# Fitting a minibinder to the phage FluMu Com protein

A site that mixes charged side chains, nonpolar patches and exposed backbone poses a chemical problem: a binder has to cover the greasy parts without leaving polar groups cut off from water and unpaired. The target here, phage FluMu protein Com from Streptomyces, presented such a site to a 66-residue minibinder. All structures and binding effects below were computed, not measured.

Target sequence, possibly one domain of the protein: MKRCPDCGETKPLNAFYSSQSHTSTTKTSAHCRECSRRRNREYRARNAEAITARRRAARQTPEGLRKSRDRDLRRHYGISLVDLERMIHAQENRCGICSDEFTSHKQTHVDHCHRTGSIRGILCATCNLMLGHAKDDQQRLLAAAQYLEPPSW

Starting binder: MRRRRLSPRERRRRRRRIIRELRQLLAEARPDGDEDTRRAIGRFFLVIAARTGDEELAAAIRELLR

Modelled complex:
Amino acid sequence: MKRCPDCGETKPLNAFYSSQSHTSTTKTSAHCRECSRRRNREYRARNAEAITARRRAARQTPEGLRKSRDRDLRRHYGISLVDLERMIHAQENRCGICSDEFTSHKQTHVDHCHRTGSIRGILCATCNLMLGHAKDDQQRLLAAAQYLEPPSW
Amino acid sequence: MRRRRLSPRERRRRRRRIIRELRQLLAEARPDGDEDTRRAIGRFFLVIAARTGDEELAAAIRELLR
Repeated sequence: MKRCPDCGETKPLNAFYSSQSHTSTTKTSAHCRECSRRRNREYRARNAEAITARRRAARQTPEGLRKSRDRDLRRHYGISLVDLERMIHAQENRCGICSDEFTSHKQTHVDHCHRTGSIRGILCATCNLMLGHAKDDQQRLLAAAQYLEPPSW
Repeated sequence: MRRRRLSPRERRRRRRRIIRELRQLLAEARPDGDEDTRRAIGRFFLVIAARTGDEELAAAIRELLR
């Protein structure tokens, strides 16, 4: 009979795991099988939380953000992040519609024609949303431009 | 790409820059030789040329993409 210090119950020796530590004499684990299994489950759960938190933090580093964007670009547009950076440089670091300078590469949007599959340009958030709201309808955008034209009188 | 009116010198400088970027994009190793990516890049640069109205640029881009 041996007392488990964790649950406080006195149990037969077969309720404990064998200790493989240092001798051939009969030694058992400090805690009973039930408590040992519970402690292992809690340990694994705590480790899983720590691993998840560490992976989340790694994704938020500059390297992690670049890797995530590179993966998204390849998936959605078939280009790498390096490809995108060169395309932005070819646009002089300016939006393809309004010509405003990009303040951050995070605020660059790849504009893609769903009909042809082509990349039309790299846009700022405002111009990207403008096209979305206009449903990419060129005639609507032309009409809006004419509507905004000052009166000739 | 909306722009102020450029001088002939400024137009030539822009043309050279765009051609340099395309050459570098085409020279970068693509482990699988992805032809779909090459075509997407080519179309983007042709759109740039069309927006500038620079036919010499468009011709240079078409030659690089052959």

Mutations always refer to the binder, and residues numbered above 66 belong to the target. At the start, the binder's first helix met target D83, R86, H89, A90 and E92, with salt bridges from R17 to E92 and from E21 to R86. Its second helix laid I41, F44 and I48 over target M87 and Q91 and ran alongside S118 to G121. Each step modified the parent, meaning the best design so far.

## The two contacting helices

Step 1 introduced R17E/E21Y/F44W, and predicted affinity decreased relative to the parent. No reliable bound structure emerged. Reversing R17 risked repulsion from target E92, tyrosine removed the acid paired with R86, and tryptophan added bulk at M87, Q91 and G121. Any of these could have contributed.

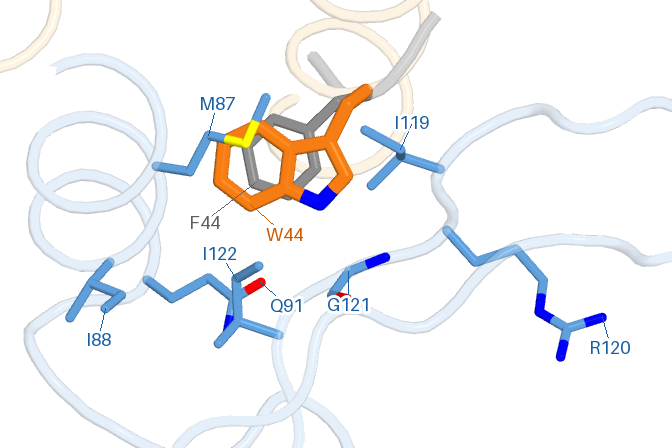
F44W near target M87, Q91 and G121, with the old side chain gray, the new one orange and target residues blue. Dashes in these pictures mark polar contacts in a single prediction; some don't hold up in repeat predictions, and the text doesn't count them.

Step 2, R2Q/E21F/R51Y, was predicted to be strongly affinity-reducing, again without a dependable pose. Binder R2 had only grazed the target, but E21 had bonded to R86 and H89, and R51 to the backbone of R120. Exchanging those polar groups for rings was a plausible cost.

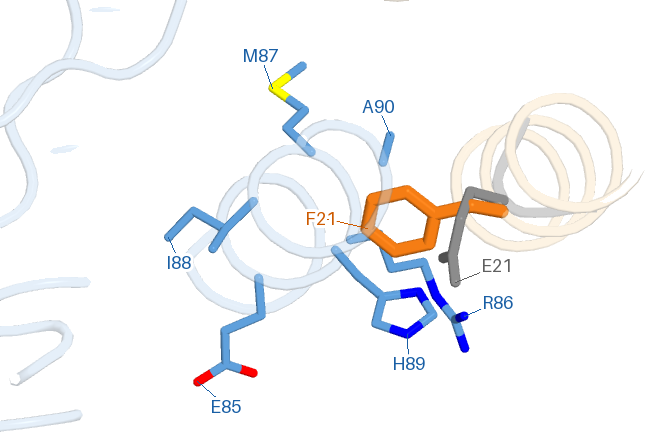
E21F, laid onto the earlier design's pose, near target R86, H89 and A90.

Step 3 made L25F/R43D, which the prediction found highly beneficial for binding. It became the parent. Binder R43 had rested against target S118, and D43 kept that contact while adding a hydrogen bond, as suits a short carboxylate beside serine. F25 touched D83 and R86 less than leucine had. Elsewhere, binder A40 gained packing on I119, and I41 on I79 and D83. The second helix may have seated better, but neither mutation was tested alone.

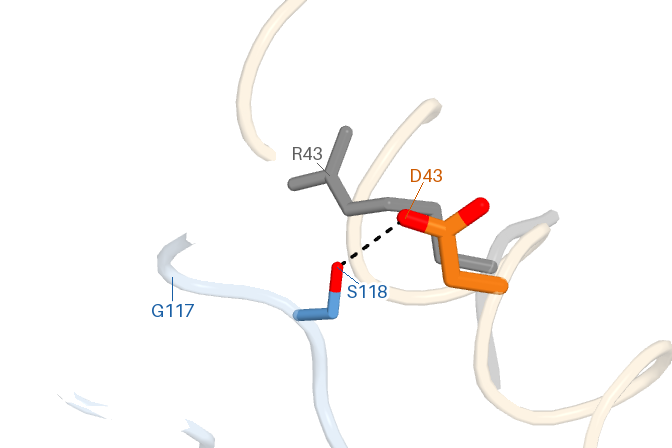
R43D beside target G117 and S118.

Step 4 placed E21Y/I48F on the binder, and computed affinity fell. Y21 hydrogen-bonded to target H89 but gave up glutamate's contact with A90, while F48 pressed on A90 and Q91, which isoleucine had scarcely reached. Binder R17 lost its salt bridge to E92, perhaps outweighing the new contacts.

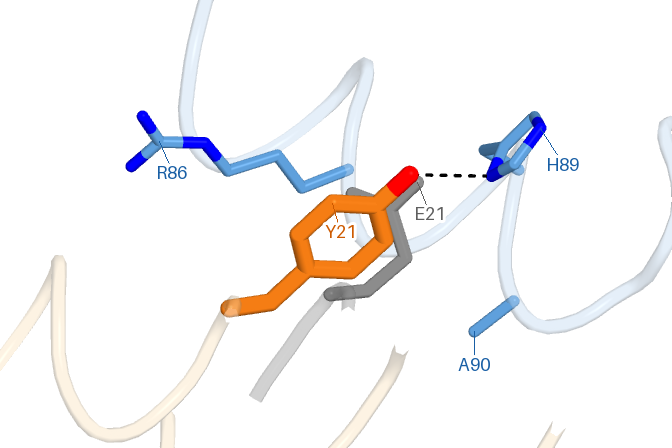
E21Y among target R86, H89 and A90.

Step 5, T37V/A40G, was modelled as affinity-reducing. Valine resembles threonine in shape but lacks its hydroxyl, and the hydrogen bond to the target's G78 backbone gave way to simple packing. Glycine removed the methyl group that had rested on I119. Both small groups may have helped seat the second helix.

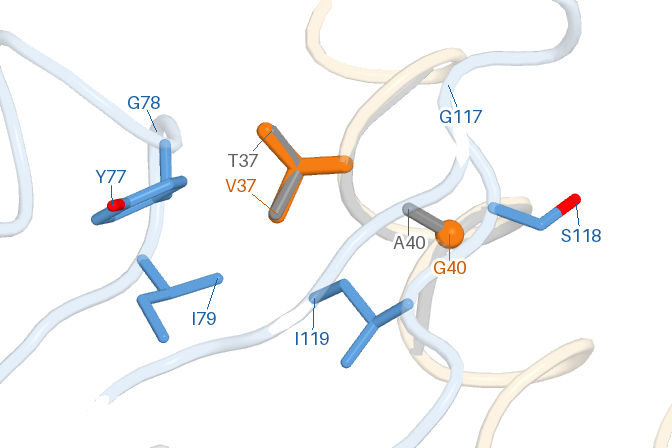
T37V/A40G near target G78, I79 and I119.

In step 6, F25V/R39N was about neutral for predicted binding, so the parent was retained. V25 lay against target R86, which phenylalanine had only brushed, and N39 lost arginine's hydrogen bond to the T116 backbone. Either both changes mattered little or they offset each other.

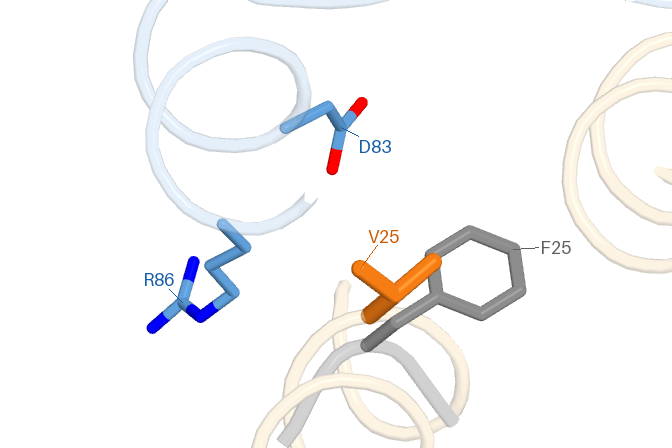
F25V beside target D83 and R86.

## Around the target helix bearing R86 and H89

Step 7 introduced E21K/R30P, and predicted affinity dropped sharply. The complex could not be placed with confidence. Lysine brought a positive charge to a position that had packed on target R86, while proline removed R30's salt bridge to D83 and restricted the binder's loop. Both were plausible liabilities.

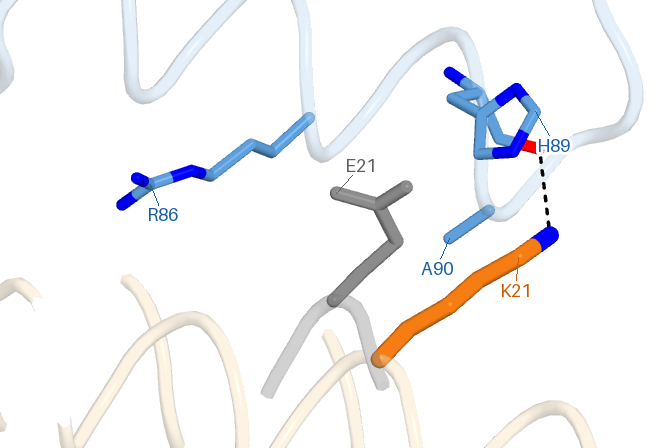
E21K near target R86, H89 and A90.

Step 8, E21D/F25Y, was computed to be strongly affinity-reducing and left the binding geometry uncertain. Aspartate kept the charge but shortened the reach toward target R86, H89 and A90, and tyrosine added a hydroxyl near D83. Preserving the acid at position 21 was not enough in this pair.

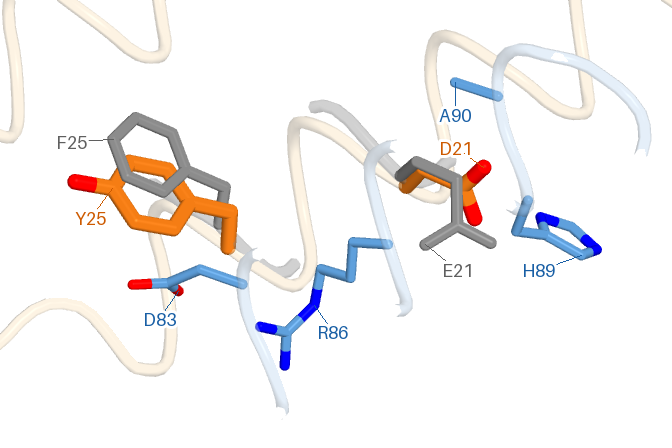
E21D/F25Y with target D83, R86, H89 and A90.

In step 9, R39Q/F45H was very detrimental to predicted binding, and no trustworthy pose resulted. Binder R39's bond to the target T116 backbone had been lost without net harm in step 6. Suspicion therefore leaned toward the more polar histidine. Since F45 had hardly touched target A90, it may have mattered for the binder's own packing.

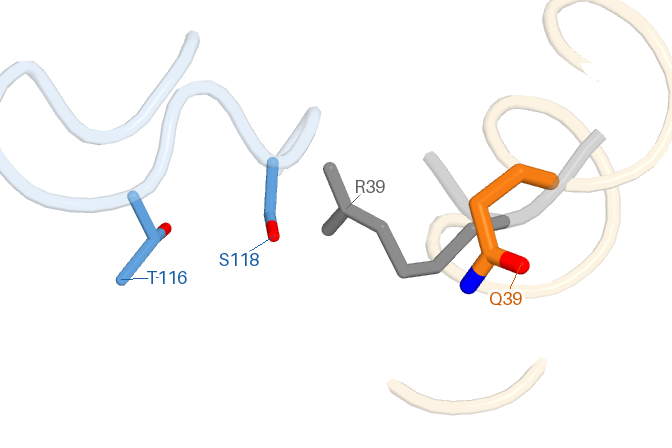
R39Q near target T116 and S118.

Step 10 combined R17E/E21Y/I41V, and modelled affinity decreased. E17 lost the salt bridge to target E92, Y21 reached D83 and R86 instead of H89, and V41 met M87 where isoleucine had met I79 and D83. The bonds from binder E28 to R86 and T37 to G78 also disappeared, suggesting that the binder had shifted into a poorer fit.

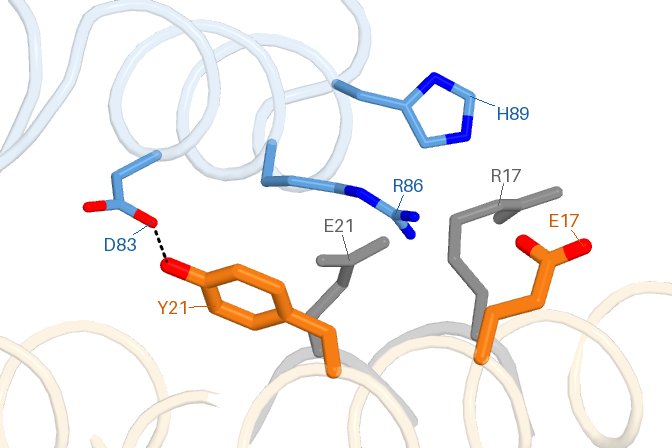
E21Y and R17E near target D83, R86 and H89, with the old binder laid onto the new pose.

Step 11, E21Y/Q24D, came out as strongly affinity-reducing in the prediction. D24 turned glutamine's packing on target R86 into a salt bridge, and Y21 hydrogen-bonded to H89. However, binder T37 lost its bond to G78, and R17 surrendered E92 to R3 and R14. This mixed exchange did not clearly explain so large a loss.

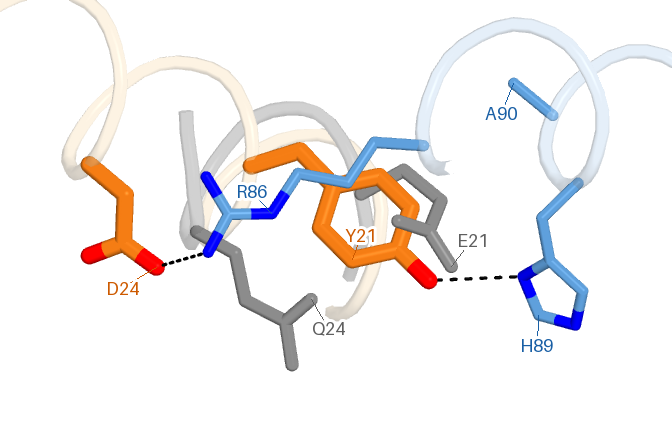
E21Y/Q24D beside target R86, H89 and A90.

In step 12, E21N/F25W was highly detrimental to computed binding. Without a credible pose, the cause remained uncertain. Asparagine offered target R86 neither the charge nor the length of glutamate, and tryptophan may have been too bulky beside D83 and R86.

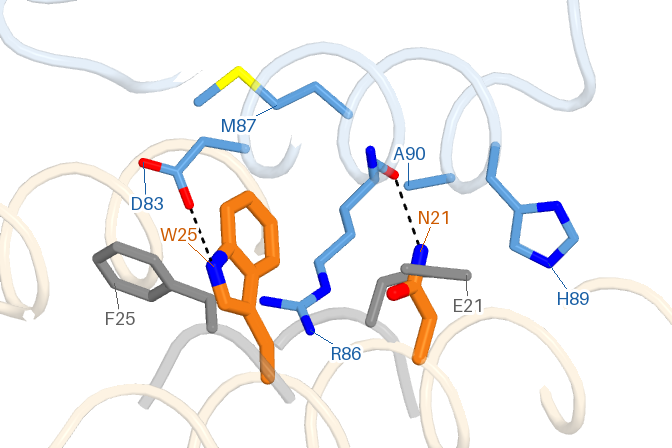
E21N/F25W near target D83, R86, M87 and H89.

## The binder's N-terminus and the interface edges

Step 13 introduced R3Y/E21Y/F45Y, and predicted affinity increased, making this the parent. Whereas R3 had no stable contact, Y3 lay on target Q91 and E92. Binder M1 now packed on R94 and G96, with a backbone hydrogen bond to G96. Y21 packed on R86 and H89 and hydrogen-bonded to the histidine, while Y45 stayed peripheral. The salt bridges from binder R17 and E28 were lost.

Every earlier combination containing E21Y had fared worse, so its companions probably mattered. The newly engaged N-terminus was an attractive explanation, though no variant isolated it.

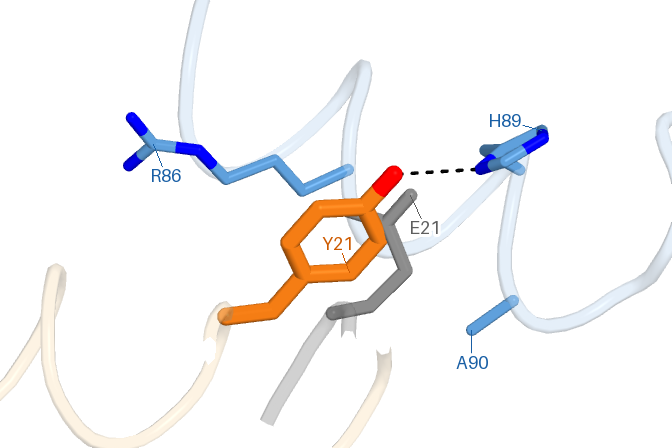
E21Y with target R86, H89 and A90.

Step 14, V47A/D54N, was predicted to be strongly affinity-reducing, with no well-defined complex. Binder V47 had only skimmed target R120, and D54 had no lasting target contact, so the parent's contacts did not explain the result.

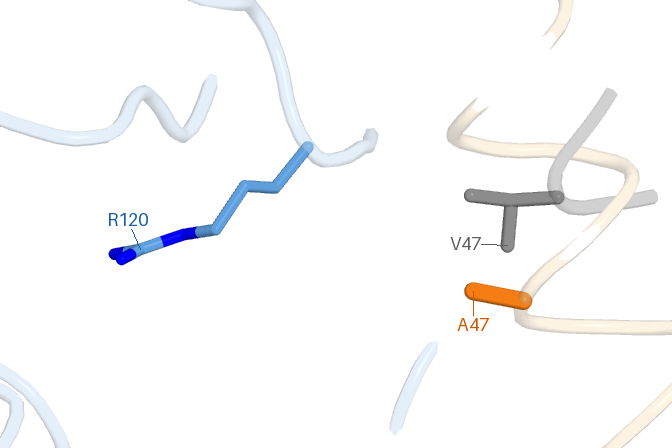
V47A beside target R120.

In step 15, I18S/V47A was roughly neutral for modelled binding and was not kept. Serine loosened isoleucine's contact with target A90, and A47 still skimmed R120. Binder M1 let go, while R14 gained packing on E92 and R17 hydrogen-bonded to H89. The tolerance of V47A here pointed to D54N, or that particular pairing, as the trouble in step 14.

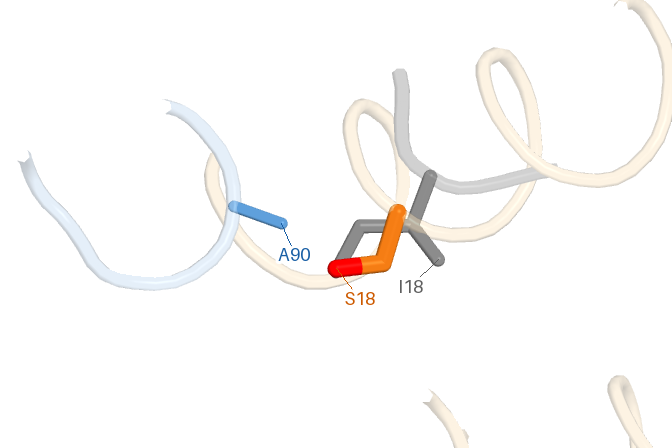
I18S beside target A90.

Step 16 made R5D/L64V, and computed affinity fell steeply. Neither position held the target steadily before or after. Binder M1 lost its hold on R94 and G96, but that had also happened in the neutral step 15. The contacts left the loss unexplained, although altered charge near the N-terminus or poorer packing of the third helix could have contributed.

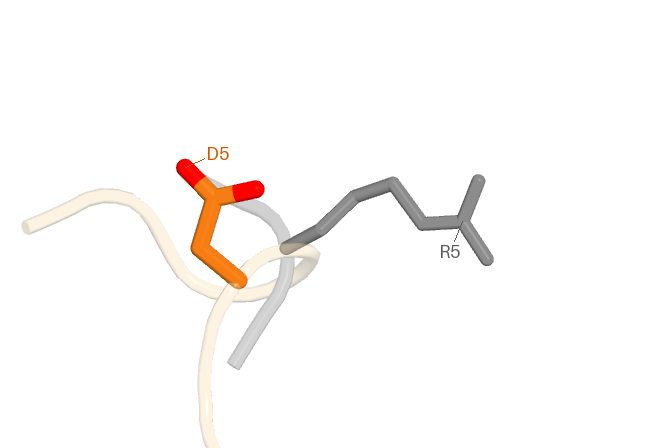
R5D, with no target residue close enough to be drawn.

Step 17, D36R/I41V, was predicted to be affinity-enhancing and was carried forward. Position 36 made no persistent target contact with either side chain, and V41 kept target M87 while releasing I79. Nearby, binder A40 gained a backbone-to-backbone hydrogen bond with I119, and F44 reached I122. The smaller valine may have let the helix settle closer, but it had also appeared in the poorer variant of step 10, and the charge reversal could have contributed.

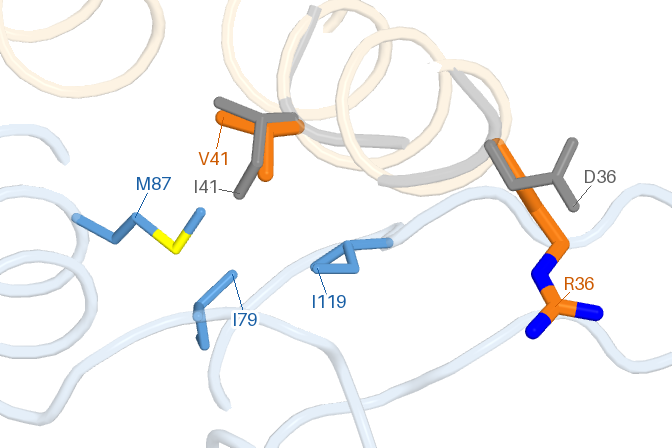
I41V and D36R with target I79, M87 and I119.

## The interface as a whole

The design from step 17 was the best overall, with predicted binding far better than at the start. It carried L25F/R43D, R3Y/E21Y/F45Y and D36R/I41V, and its interface was modelled with confidence.

Final binder: MRYRRLSPRERRRRRRRIIRYLRQFLAEARPDGDERTRRAVGDFYLVIAARTGDEELAAAIRELLR

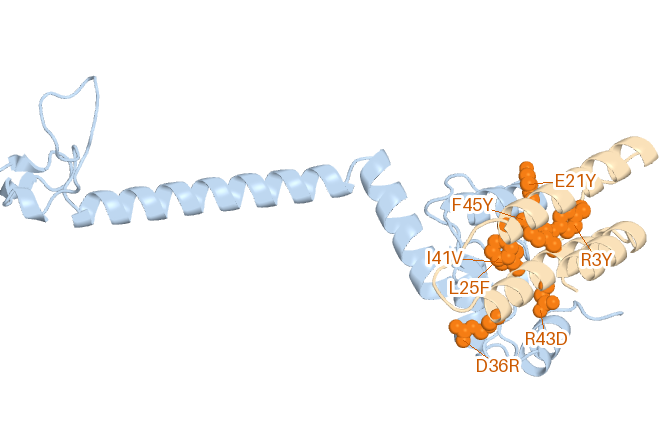
The final complex, with the target pale blue, the binder pale orange and side chains that differ from the start as orange spheres.

The predictions favored a compact nonpolar face on the binder's second helix. F44 lay at its center against target M87, Q91, I119, G121 and I122, flanked by the smaller A40, V41 and I48. Short polar side chains suited the borders, with T37 at G78 and D43 hydrogen-bonded to S118.

Along the first helix and following loop, the favored design combined packing with polar pairing: Y21 on target R86 and H89, Q24 on R86, and arginines at 14 and 30 for E92 and D83. Position 25 appeared to accept nonpolar side chains of differing size. An aromatic residue at position 3, together with M1, extended the interface from Q91 to G96.

The predictions disfavored variants with an acid at 17, with lysine, aspartate, asparagine or phenylalanine at 21, with extra bulk at 44 or 48, or with both the T37 hydroxyl and A40 methyl removed. They also cautioned against assuming that positions making little or no target contact, such as 5, 45, 54 and 64, were free to change. Because mutations always came in groups, these preferences applied most securely to the combinations tried.